# Side-chain swaps in a minibinder against a Streptomyces CGNR zinc finger

Target, a CGNR zinc finger from Streptomyces: MSEARRRGGAEAWARWAVATGLLTAERVDALLRAETADSTPSDAAIAALIDFRAALWPVLDALVDDHEPPAGEWEALRRNMVLAREAAVLPPAFPLRWQPGTDHLDDLRHALALRTEDLLSGDGLGRVRRCEGPGCGWFFLDRSRSGTRRWCSSQDCDNRDRARRHYSRARQRG

Starting design, a 73-residue minibinder: NKEEIIKALERILEEVPKGNFKIDRFMFLILQREYGITKSQGKKMKELIEKFKKKEISKEEALSEFKKFLRSQ

Predicted starting complex, target first:
């Protein structure tokens, strides 16, 4: 895989981390500058992040559906949380805040793992929902009084669903 | 508070043009927990981010519309 393609993947995921608030822009800029000196660990770090995110989907699906999480993905969650805590720094201040501290792109995965642990240890998990729109599937926290509303408007999801149905029918005919 | 939520949207809009950016299934759950955004605020952010990605509105227009939305709540 070319260096330019590899850098583009790392940049895209680093920007995702800034947008979600997992890391500051300043921290991400520093991580990306450090990566210009050693590119092989960058590929491994991004692959590990992608794998960890993929394991989160079934765990969150199980939460929403009130099912036991699948064993493999649960183990991946546990392992990533342990790795993140082992690599983290703990500033000597109150309240305690574990922070990613490898100063490497692994901090993307570690920041996500630490934030996920906080999320899943917190109150209000019974209000986590999954958007029912076709092709959407976004997780969100339902703060409505009834606790039964879904997030996506039917108009937004209807447009995407119509496009997908048309594409599928065209392929089947052809 | 409203100022932090506006800053969160601005941060997202600044990152969109810098690379391949996708709104993740997980993203708004994290934002809701961290910044306390409501369901309707999250839906509005998603709408504005998508319009901005499609170049249907500018960053300034997106922030202005979001501020107007927040005032109506």
């Amino acid at each position: 895989m070319s260096e330019a393609r590899r850098r583009g993947g790392a940049e895209a995921w680093a920007r995702w981390a800034v947008a979600t608030g997992l890391l500051t822009a300043e921290r991400v800029d520093a991580l990306l500058r450090a990566e210009t000196a050693d590119s092989t660990p960058s590929d491994a770090a991004i692959a590990a992040l992608i794998d960890f995110r993929a394991a989160l989907w079934p765990v969150l699906d199980a939460l929403v559906d009130d099912h036991e999480p699948p064993a493999g993905e649960w183990e991946a969650l546990r392992r990533n949380m342990v790795l993140a805590r082992e690599a983290a720094v703990l500033p000597p201040a109150f309240p305690l805040r574990w922070q990613p501290g490898t100063d490497h792109l692994d901090d993307l995965r570690h920041a996500l793992a630490l934030r996920t642990e906080d999320l899943l240890s917190g109150d209000g998990l019974g209000r986590v929902r999954r958007c029912e729109g076709p092709g959407c599937g976004w997780f969100f926290l339902d703060r409505s009084r009834s606790g039964t509303r879904r997030w996506c408007s039917s108009q937004d999801c209807d447009n995407r669903d119509r496009a997908r149905r048309h594409y599928s029918r065209a392929r089947q005919r052809g | 508070n409203k100022e932090e939520i506006i800053k969160a949207l601005e941060r997202i809009l600044e990152e969109v043009p810098k690379g391949n950016f996708k709104i993740d299934r997980f993203m708004f759950l994290i934002l809701q927990r961290e910044y306390g955004i409501t369901k309707s605020q999250g839906k509005k952010m998603k709408e504005l981010i998508e319009k901005f990605k499609k170049k249907e509105i500018s960053k300034e227009e997106a922030l202005s519309e979001f501020k107007k939305f927040l005032r109506s709540q």

The site on the target combines helices, strands and loops. The helices supply nonpolar side chains such as W16, V18, A19, L56, W57, L60, L112 and L119, mixed with the charges of E11, R15, R53, R115 and D118. A strand from G137 to L141 adds the aromatic run W138, F139 and F140, and nearby loops bring R143, R149, R150 and W151.

All structures and binding effects here, however plausible, are computed predictions and have not been measured. Each candidate is made from the working design, the best sequence so far, and is compared with it. Swaps always refer to the binder.

Candidate 1. The D24E variant versus the working design: the variant is predicted to bind more weakly. The swap keeps the negative charge at this loop position and moves it one methylene farther from the backbone. Neither sequence can be placed on the target reliably, so there are no contacts to explain the loss. The starting sequence remains the working design.

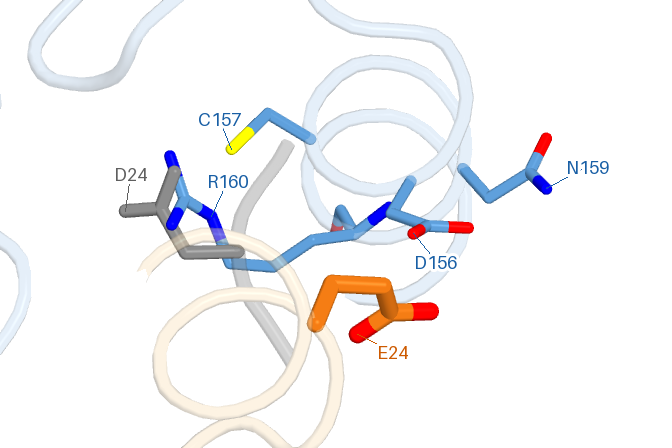
D24E near target D156, C157, N159 and R160, with the old binder laid onto the new pose; in the close-ups the old side chain is gray, the new one orange and target residues blue. Each close-up shows one of several predicted models, with close polar atoms joined by dashes; the text follows the consensus of the predictions, so the two can differ.

Candidate 2. Our model estimates that K18V leaves binding about the same. A long, positively charged side chain in helix 1 becomes a short, branched, nonpolar one. The binder's placement is uncertain both before and after, and the swap is not kept.

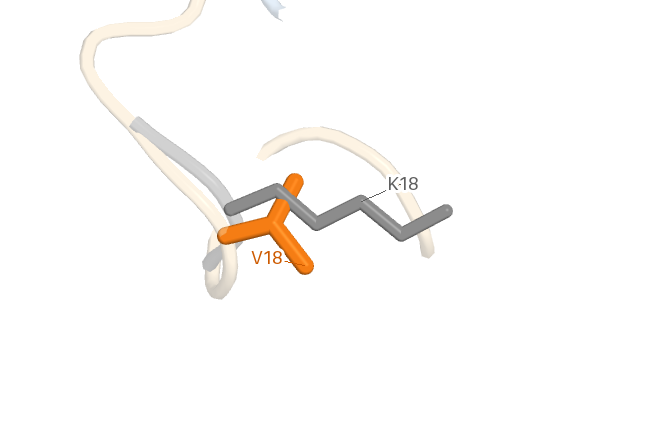
K18V, with the old binder laid onto the new pose and no target residue close enough to draw.

Candidate 3. With E34F in place, predicted binding stays roughly level. Helix 2 trades a carboxylate for an aromatic ring, but the extra nonpolar surface does not give the binder a definite position on the target. The working design keeps E34.

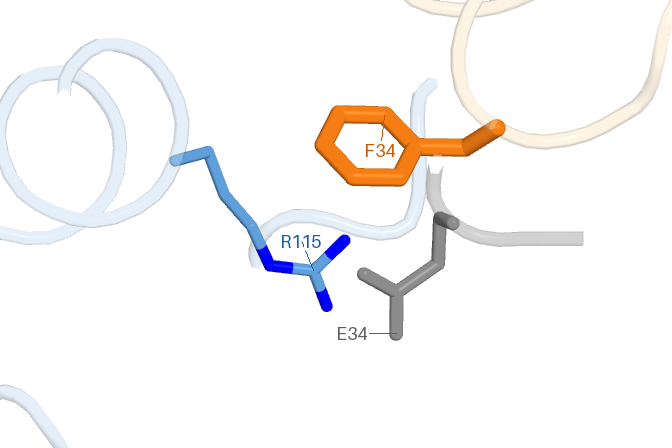
E34F, shown with target R115.

Candidate 4. D24V is expected to leave the binder's hold on the target looser than that of the working design. Valine takes away the loop residue's charge and its side-chain hydrogen bonding. Without a dependable complex for either sequence, the cost cannot be traced to a target residue, and D24 stays.

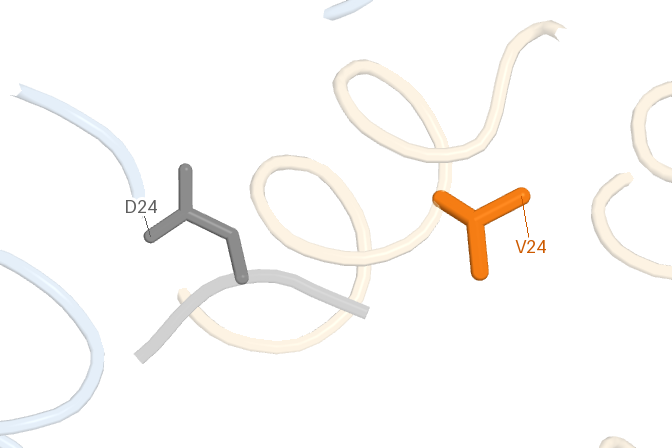
D24V, with the old binder superposed on the new pose and no target residue within drawing range.

Candidate 5. Relative to the working design, the combination of K18Y, N20Y, F21L and F26E probably binds worse, according to the prediction. Tyrosines enter helix 1 and the following loop, a ring in that loop becomes leucine, and a ring in helix 2 becomes an acid. The binding geometry is still unresolved and no single swap can be blamed. All four are dropped.

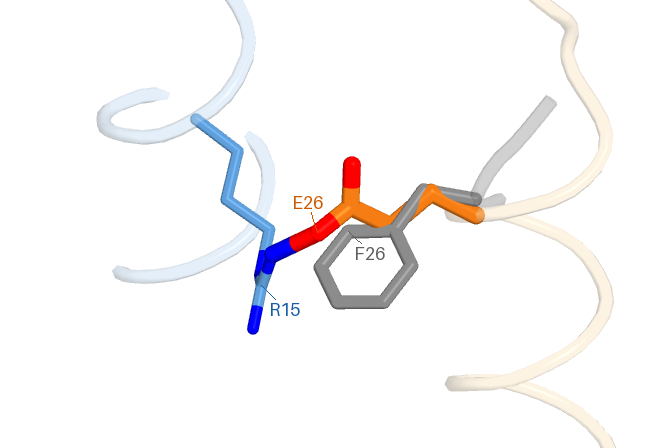
F26E and target R15, with the old binder laid onto the new pose.

Candidate 6. So, the D24K variant versus the working design: the variant's computed binding is weaker. This swap reverses the charge in the loop, again with no trustworthy contacts to inspect. A longer acid, a nonpolar residue and a base have now all fared worse than aspartate, which suggests that both its length and its charge matter. The swap is discarded.

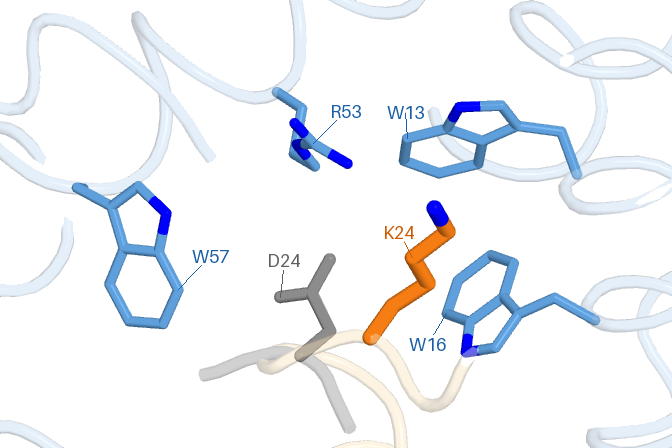
D24K among target W13, W16, R53 and W57.

Candidate 7. Our model estimates that E15K diminishes binding. The swap turns a negative charge in helix 1 into a positive one. That could be unwelcome at a site with so many arginines, but it is only a guess while the binder's position is unsettled. The working design is still the starting sequence.

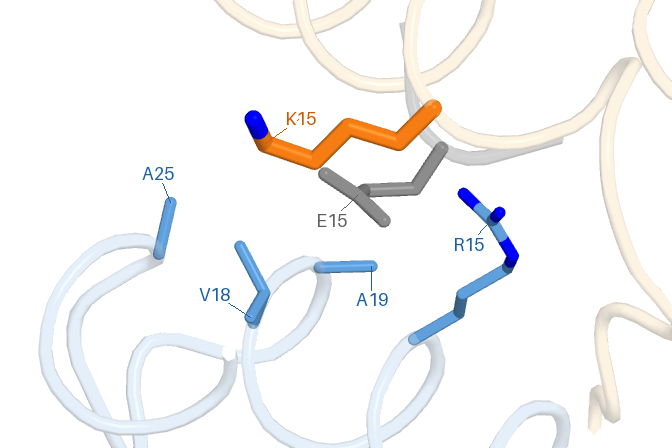
E15K with target R15, V18, A19 and A25.

Candidate 8. With G19A in place, predicted binding rises sharply. For the first time the binder takes up a well-defined position, in which its new loop alanine rests against target E11, A12 and R15. The added methyl group offers a little nonpolar surface to that target helix. Alanine also allows fewer backbone conformations than glycine, so part of the gain may come from a steadier loop. G19A is carried into the working design.

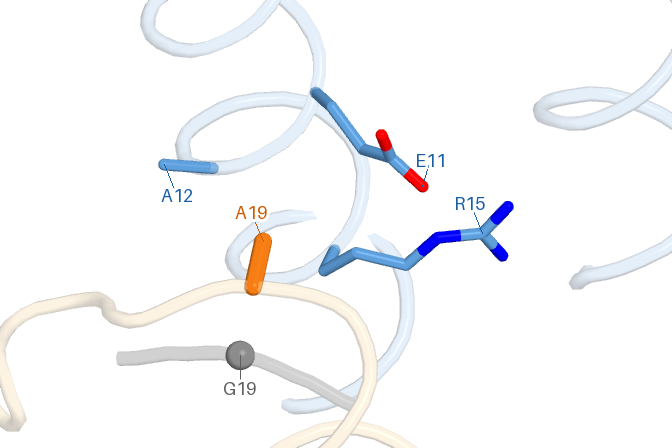
G19A beside target E11, A12 and R15.

Candidate 9. Together, D24F, E34L, K39F and E47F leave the modelled hold on the target far looser. In the working design, binder D24 lies against target W16, hydrogen-bonds to it and forms a salt bridge with target R53, while binder E34 pairs with target R115. The swaps exchange these polar links for nonpolar contact: F24 meets target W16, T20 and W138, and L34 meets target G21. In helix 3, position 39 moves from target W151 and C152 to F140, D142 and W151, and position 47, previously without a steady partner, grazes target D156. The whole binder shifts, and its R11 loses hydrogen bonds to the backbone of target V18 and A19. The lost polar links are a likely cause, though the four swaps cannot be separated. None is kept.

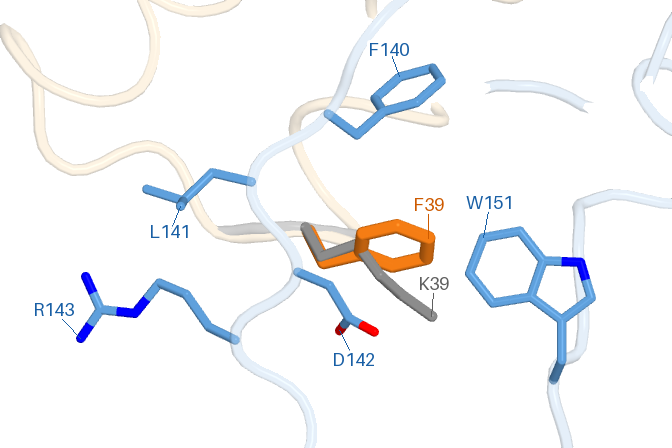
K39F with target F140, L141, D142, R143 and W151, the old binder laid onto the new pose.

Candidate 10. Relative to the working design, R11M is predicted to bind far worse. From helix 1, the arginine touches target V18 and hydrogen-bonds to the backbone of target V18 and A19. Methionine still contacts both residues, but its side chain cannot donate a hydrogen bond. A new contact between binder R33 and target L141 does not compensate. Since this swap comes alone, it points to the backbone hydrogen bonds as the valuable part of R11, which is retained.

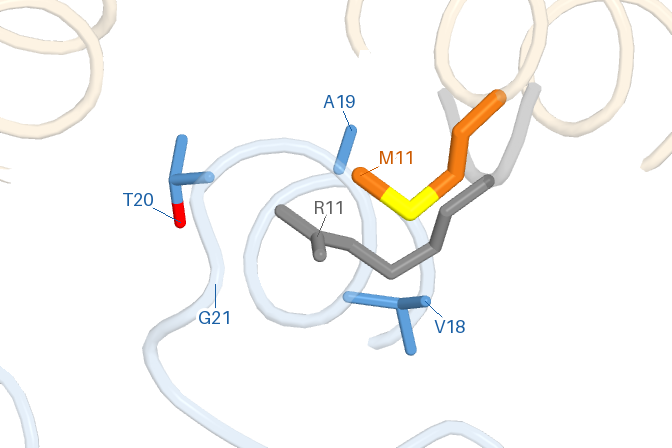
R11M next to target V18, A19, T20 and G21.

Candidate 11. The variant with N20F, L29F, G36R and K54E versus the working design: the variant is computed to bind much more weakly. It no longer docks in any reliable way. Beforehand, L29 in helix 2 nestles among target L119, F139, F140 and L141, the loop residues N20 and G36 only brush target A12 and R143 respectively, and K54 in helix 3 has no lasting contact. A ring at position 29 may overfill a snug space, and an arginine at 36 may repel target R143, but neither idea is tested alone. The set is rejected.

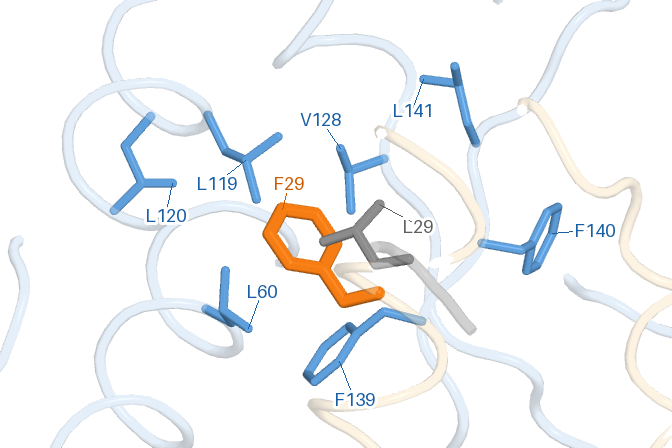
L29F among target L60, L119, L120, V128, F139, F140 and L141.

Candidate 12. Our model estimates that F26Q greatly diminishes binding. The phenylalanine projects from helix 2 into a nonpolar patch made of target W57, L60, L112 and L119. With glutamine there, the binder loses its defined position. The likely reason is that a polar amide gives up its water in such surroundings and finds little to bond with in return. The working design is unchanged.

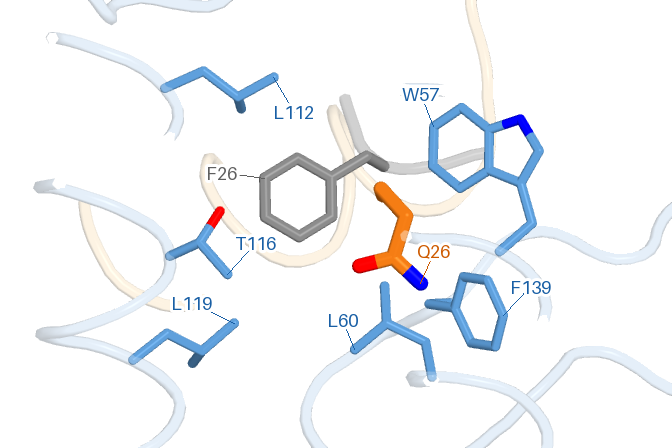
F26Q with target W57, L60, L112, T116, L119 and F139, the variant laid onto the earlier design's pose.

Candidate 13. With K54D in place, predicted binding falls. Neither residue at this helix 3 position keeps in contact with the target, so the contacts do not explain the result. Aspartate is a poorer helix former than lysine and has the opposite charge, which makes an effect on the binder's own fold possible. K54 stays.

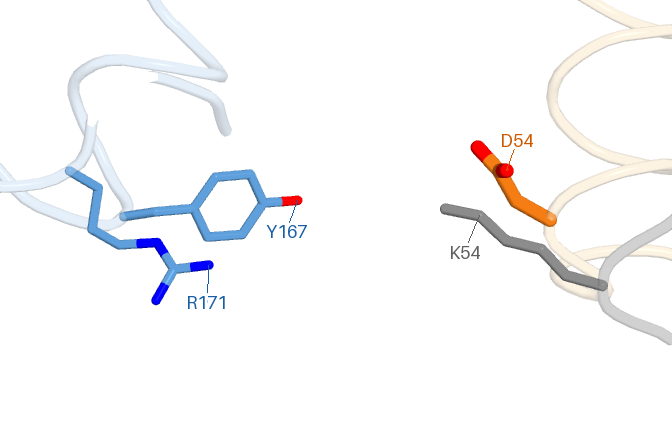
K54D, shown with target Y167 and R171.

Candidate 14. F28L leaves the expected hold on the target about as it was. In helix 2, the phenylalanine leans on target W138, and the leucine reaches both W138 and F140. Elsewhere, binder L29 gains contact with target V128 and binder R33 gains a hydrogen bond to the backbone of target D123, while binder E15 loses its packing against target R15. These changes appear to balance, and either nonpolar side chain seems acceptable here. The swap is not carried forward.

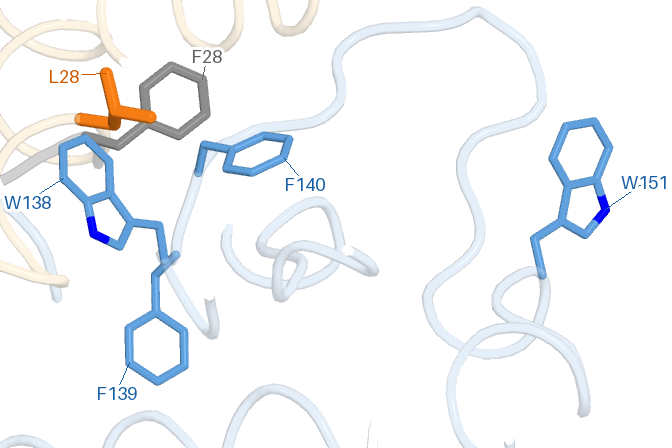
F28L beside target W138, F139, F140 and W151.

Candidate 15. Relative to the working design, F26L is predicted to bind far better. Leucine keeps the ring's contacts with target W57 and L112, gives up L60 and L119, and picks up W16, R53 and L56. Around it, binder M27 now reaches target W16, and binder R33 hydrogen-bonds to the backbone of target D123. Binder R25 loses a salt bridge with target D61 and a contact with target F139, but also escapes the like charge of target R130. Read alongside F26Q, this suggests that position 26 needs to be nonpolar, and that a compact, branched side chain lets helix 2 seat better than a flat ring does. F26L joins G19A in the working design.

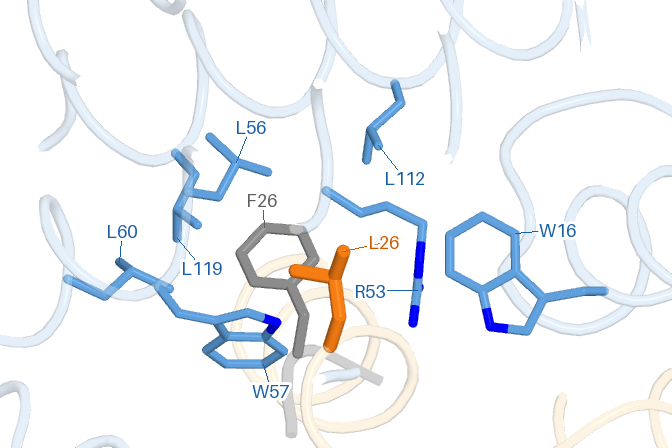
F26L among target W16, R53, L56, W57, L60, L112 and L119.

Candidate 16. So, the variant with I6V, R25Q, I30L and K39L versus the working design: the variant is modelled to bind more tightly. In helix 2, Q25 keeps the arginine's contacts with target W57 and W138, and its hydrogen bond to the target backbone moves from G137 to F139. L30 keeps target T20 and adds R115. In helix 3, L39 keeps target F140 and trades C152 for R149, R150 and W151. Position 6 in helix 1 has no steady target partner either way. Binder L29, L31 and Q32 gain contacts with target F140, T20 and L141 respectively, while L29 leaves target L60. Closer packing and two fewer positive charges facing an arginine-rich site could both help, but the credit belongs to the group. All four swaps are kept.

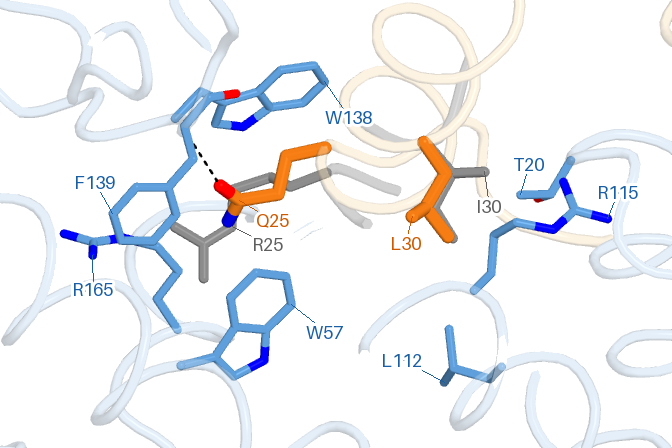
R25Q and I30L with target T20, W57, L112, R115, W138, F139 and R165.

Candidate 17. Our model estimates that N20W diminishes binding. Like the asparagine it replaces in the loop, the tryptophan only skims target A12, so its large ring finds little to bury itself against. Farther away, binder L29, R33 and L39 gain contacts with target L60, L141 and C152 respectively, and binder K43 loses target W151. These changes give no clear account of the decline, though the loop may prefer a small polar residue. N20 is retained.

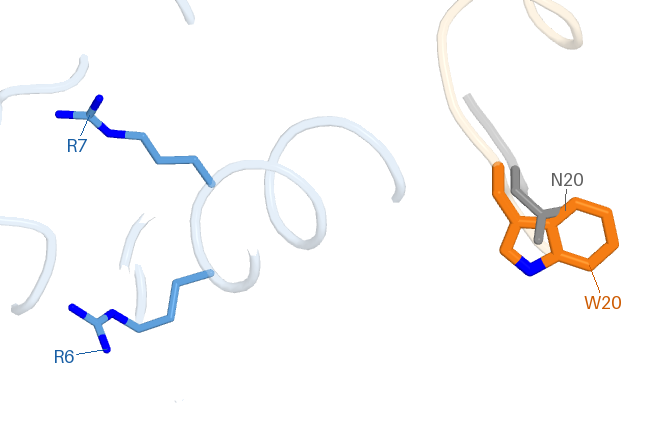
N20W, shown with target R6 and R7.

Candidate 18. With F21W, D24F, G36S and L39V in place, predicted binding falls steeply. The loop residue F21 sits against target A12, R15, W16 and A19, whereas W21 abandons them for target W138. F24 touches target W16 and W138 but lacks the aspartate's hydrogen bond to W16 and salt bridge with R53. The shorter V39 keeps target F140 and adds D142 while losing R149, R150 and W151, and position 36 remains in marginal contact with target R143. The binder shifts, so that its R11 loses the hydrogen bond to target A19 and its own A19 parts from target E11, although its I23 gains target W13. Disruption of the loop before helix 2 is a plausible cause and fits the earlier results at position 24, but no swap is isolated here. None is adopted.

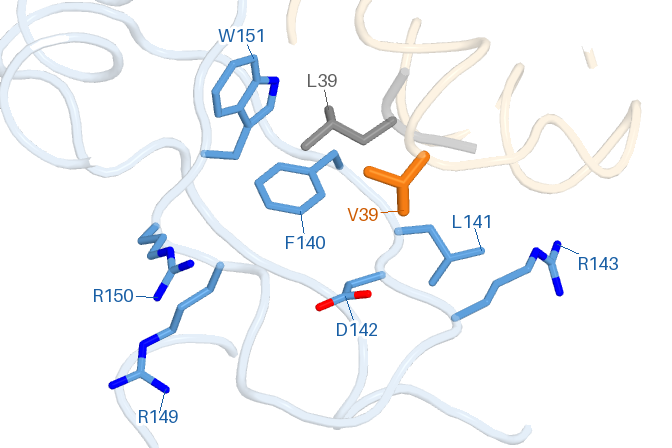
L39V with target F140, L141, D142, R143, R149, R150 and W151, the old binder laid onto the new pose.

The best design overall is candidate 16, which carries I6V, G19A, R25Q, F26L, I30L and K39L. It is predicted to bind far better than the starting design, and its modelled interface is well defined.

Final design: NKEEIVKALERILEEVPKANFKIDQLMFLLLQREYGITLSQGKKMKELIEKFKKKEISKEEALSEFKKFLRSQ

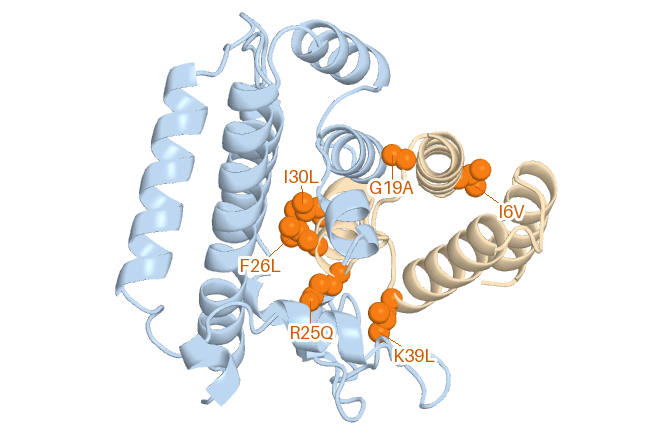
The whole final complex, with the target pale blue, the binder pale orange and the side chains that differ from the start as orange spheres.

The predictions favor a binder that lays a nonpolar face of helix 2 between the target's helices and its aromatic strand. Position 26 does best with leucine among the residues tried, fitting against target W16, R53, L56, W57 and L112. Binder L29 covers target L119, F139 and F140, while binder M27, L30 and L31 gather around target T20. Position 28 accepts either phenylalanine or leucine. From helix 3, binder L39, K43 and K46 extend the interface over the target's F140, W151 and W138.

In the loop before helix 2, the predictions favor alanine over glycine at position 19, and the best design keeps F21 against the target helix that bears W16. Position 24 is best left as aspartate, which engages both target W16 and R53. Other polar links surround the nonpolar center: binder R11 bonds to the backbone of target V18 and A19, and binder Q25 and Q32 bond to the backbone of target F139 and L141. Binder E15, R33 and E34 form salt bridges with target R15, D118 and R115 respectively.

The predictions argue against a polar residue at binder position 26, tryptophan at 20, lysine at 15 and aspartate at 54, even though the last makes no steady contact with the target. They also disfavor exchanging R11 or D24 for a nonpolar side chain, which may still touch the target but cannot supply the hydrogen bonds that appear to hold the binder in register.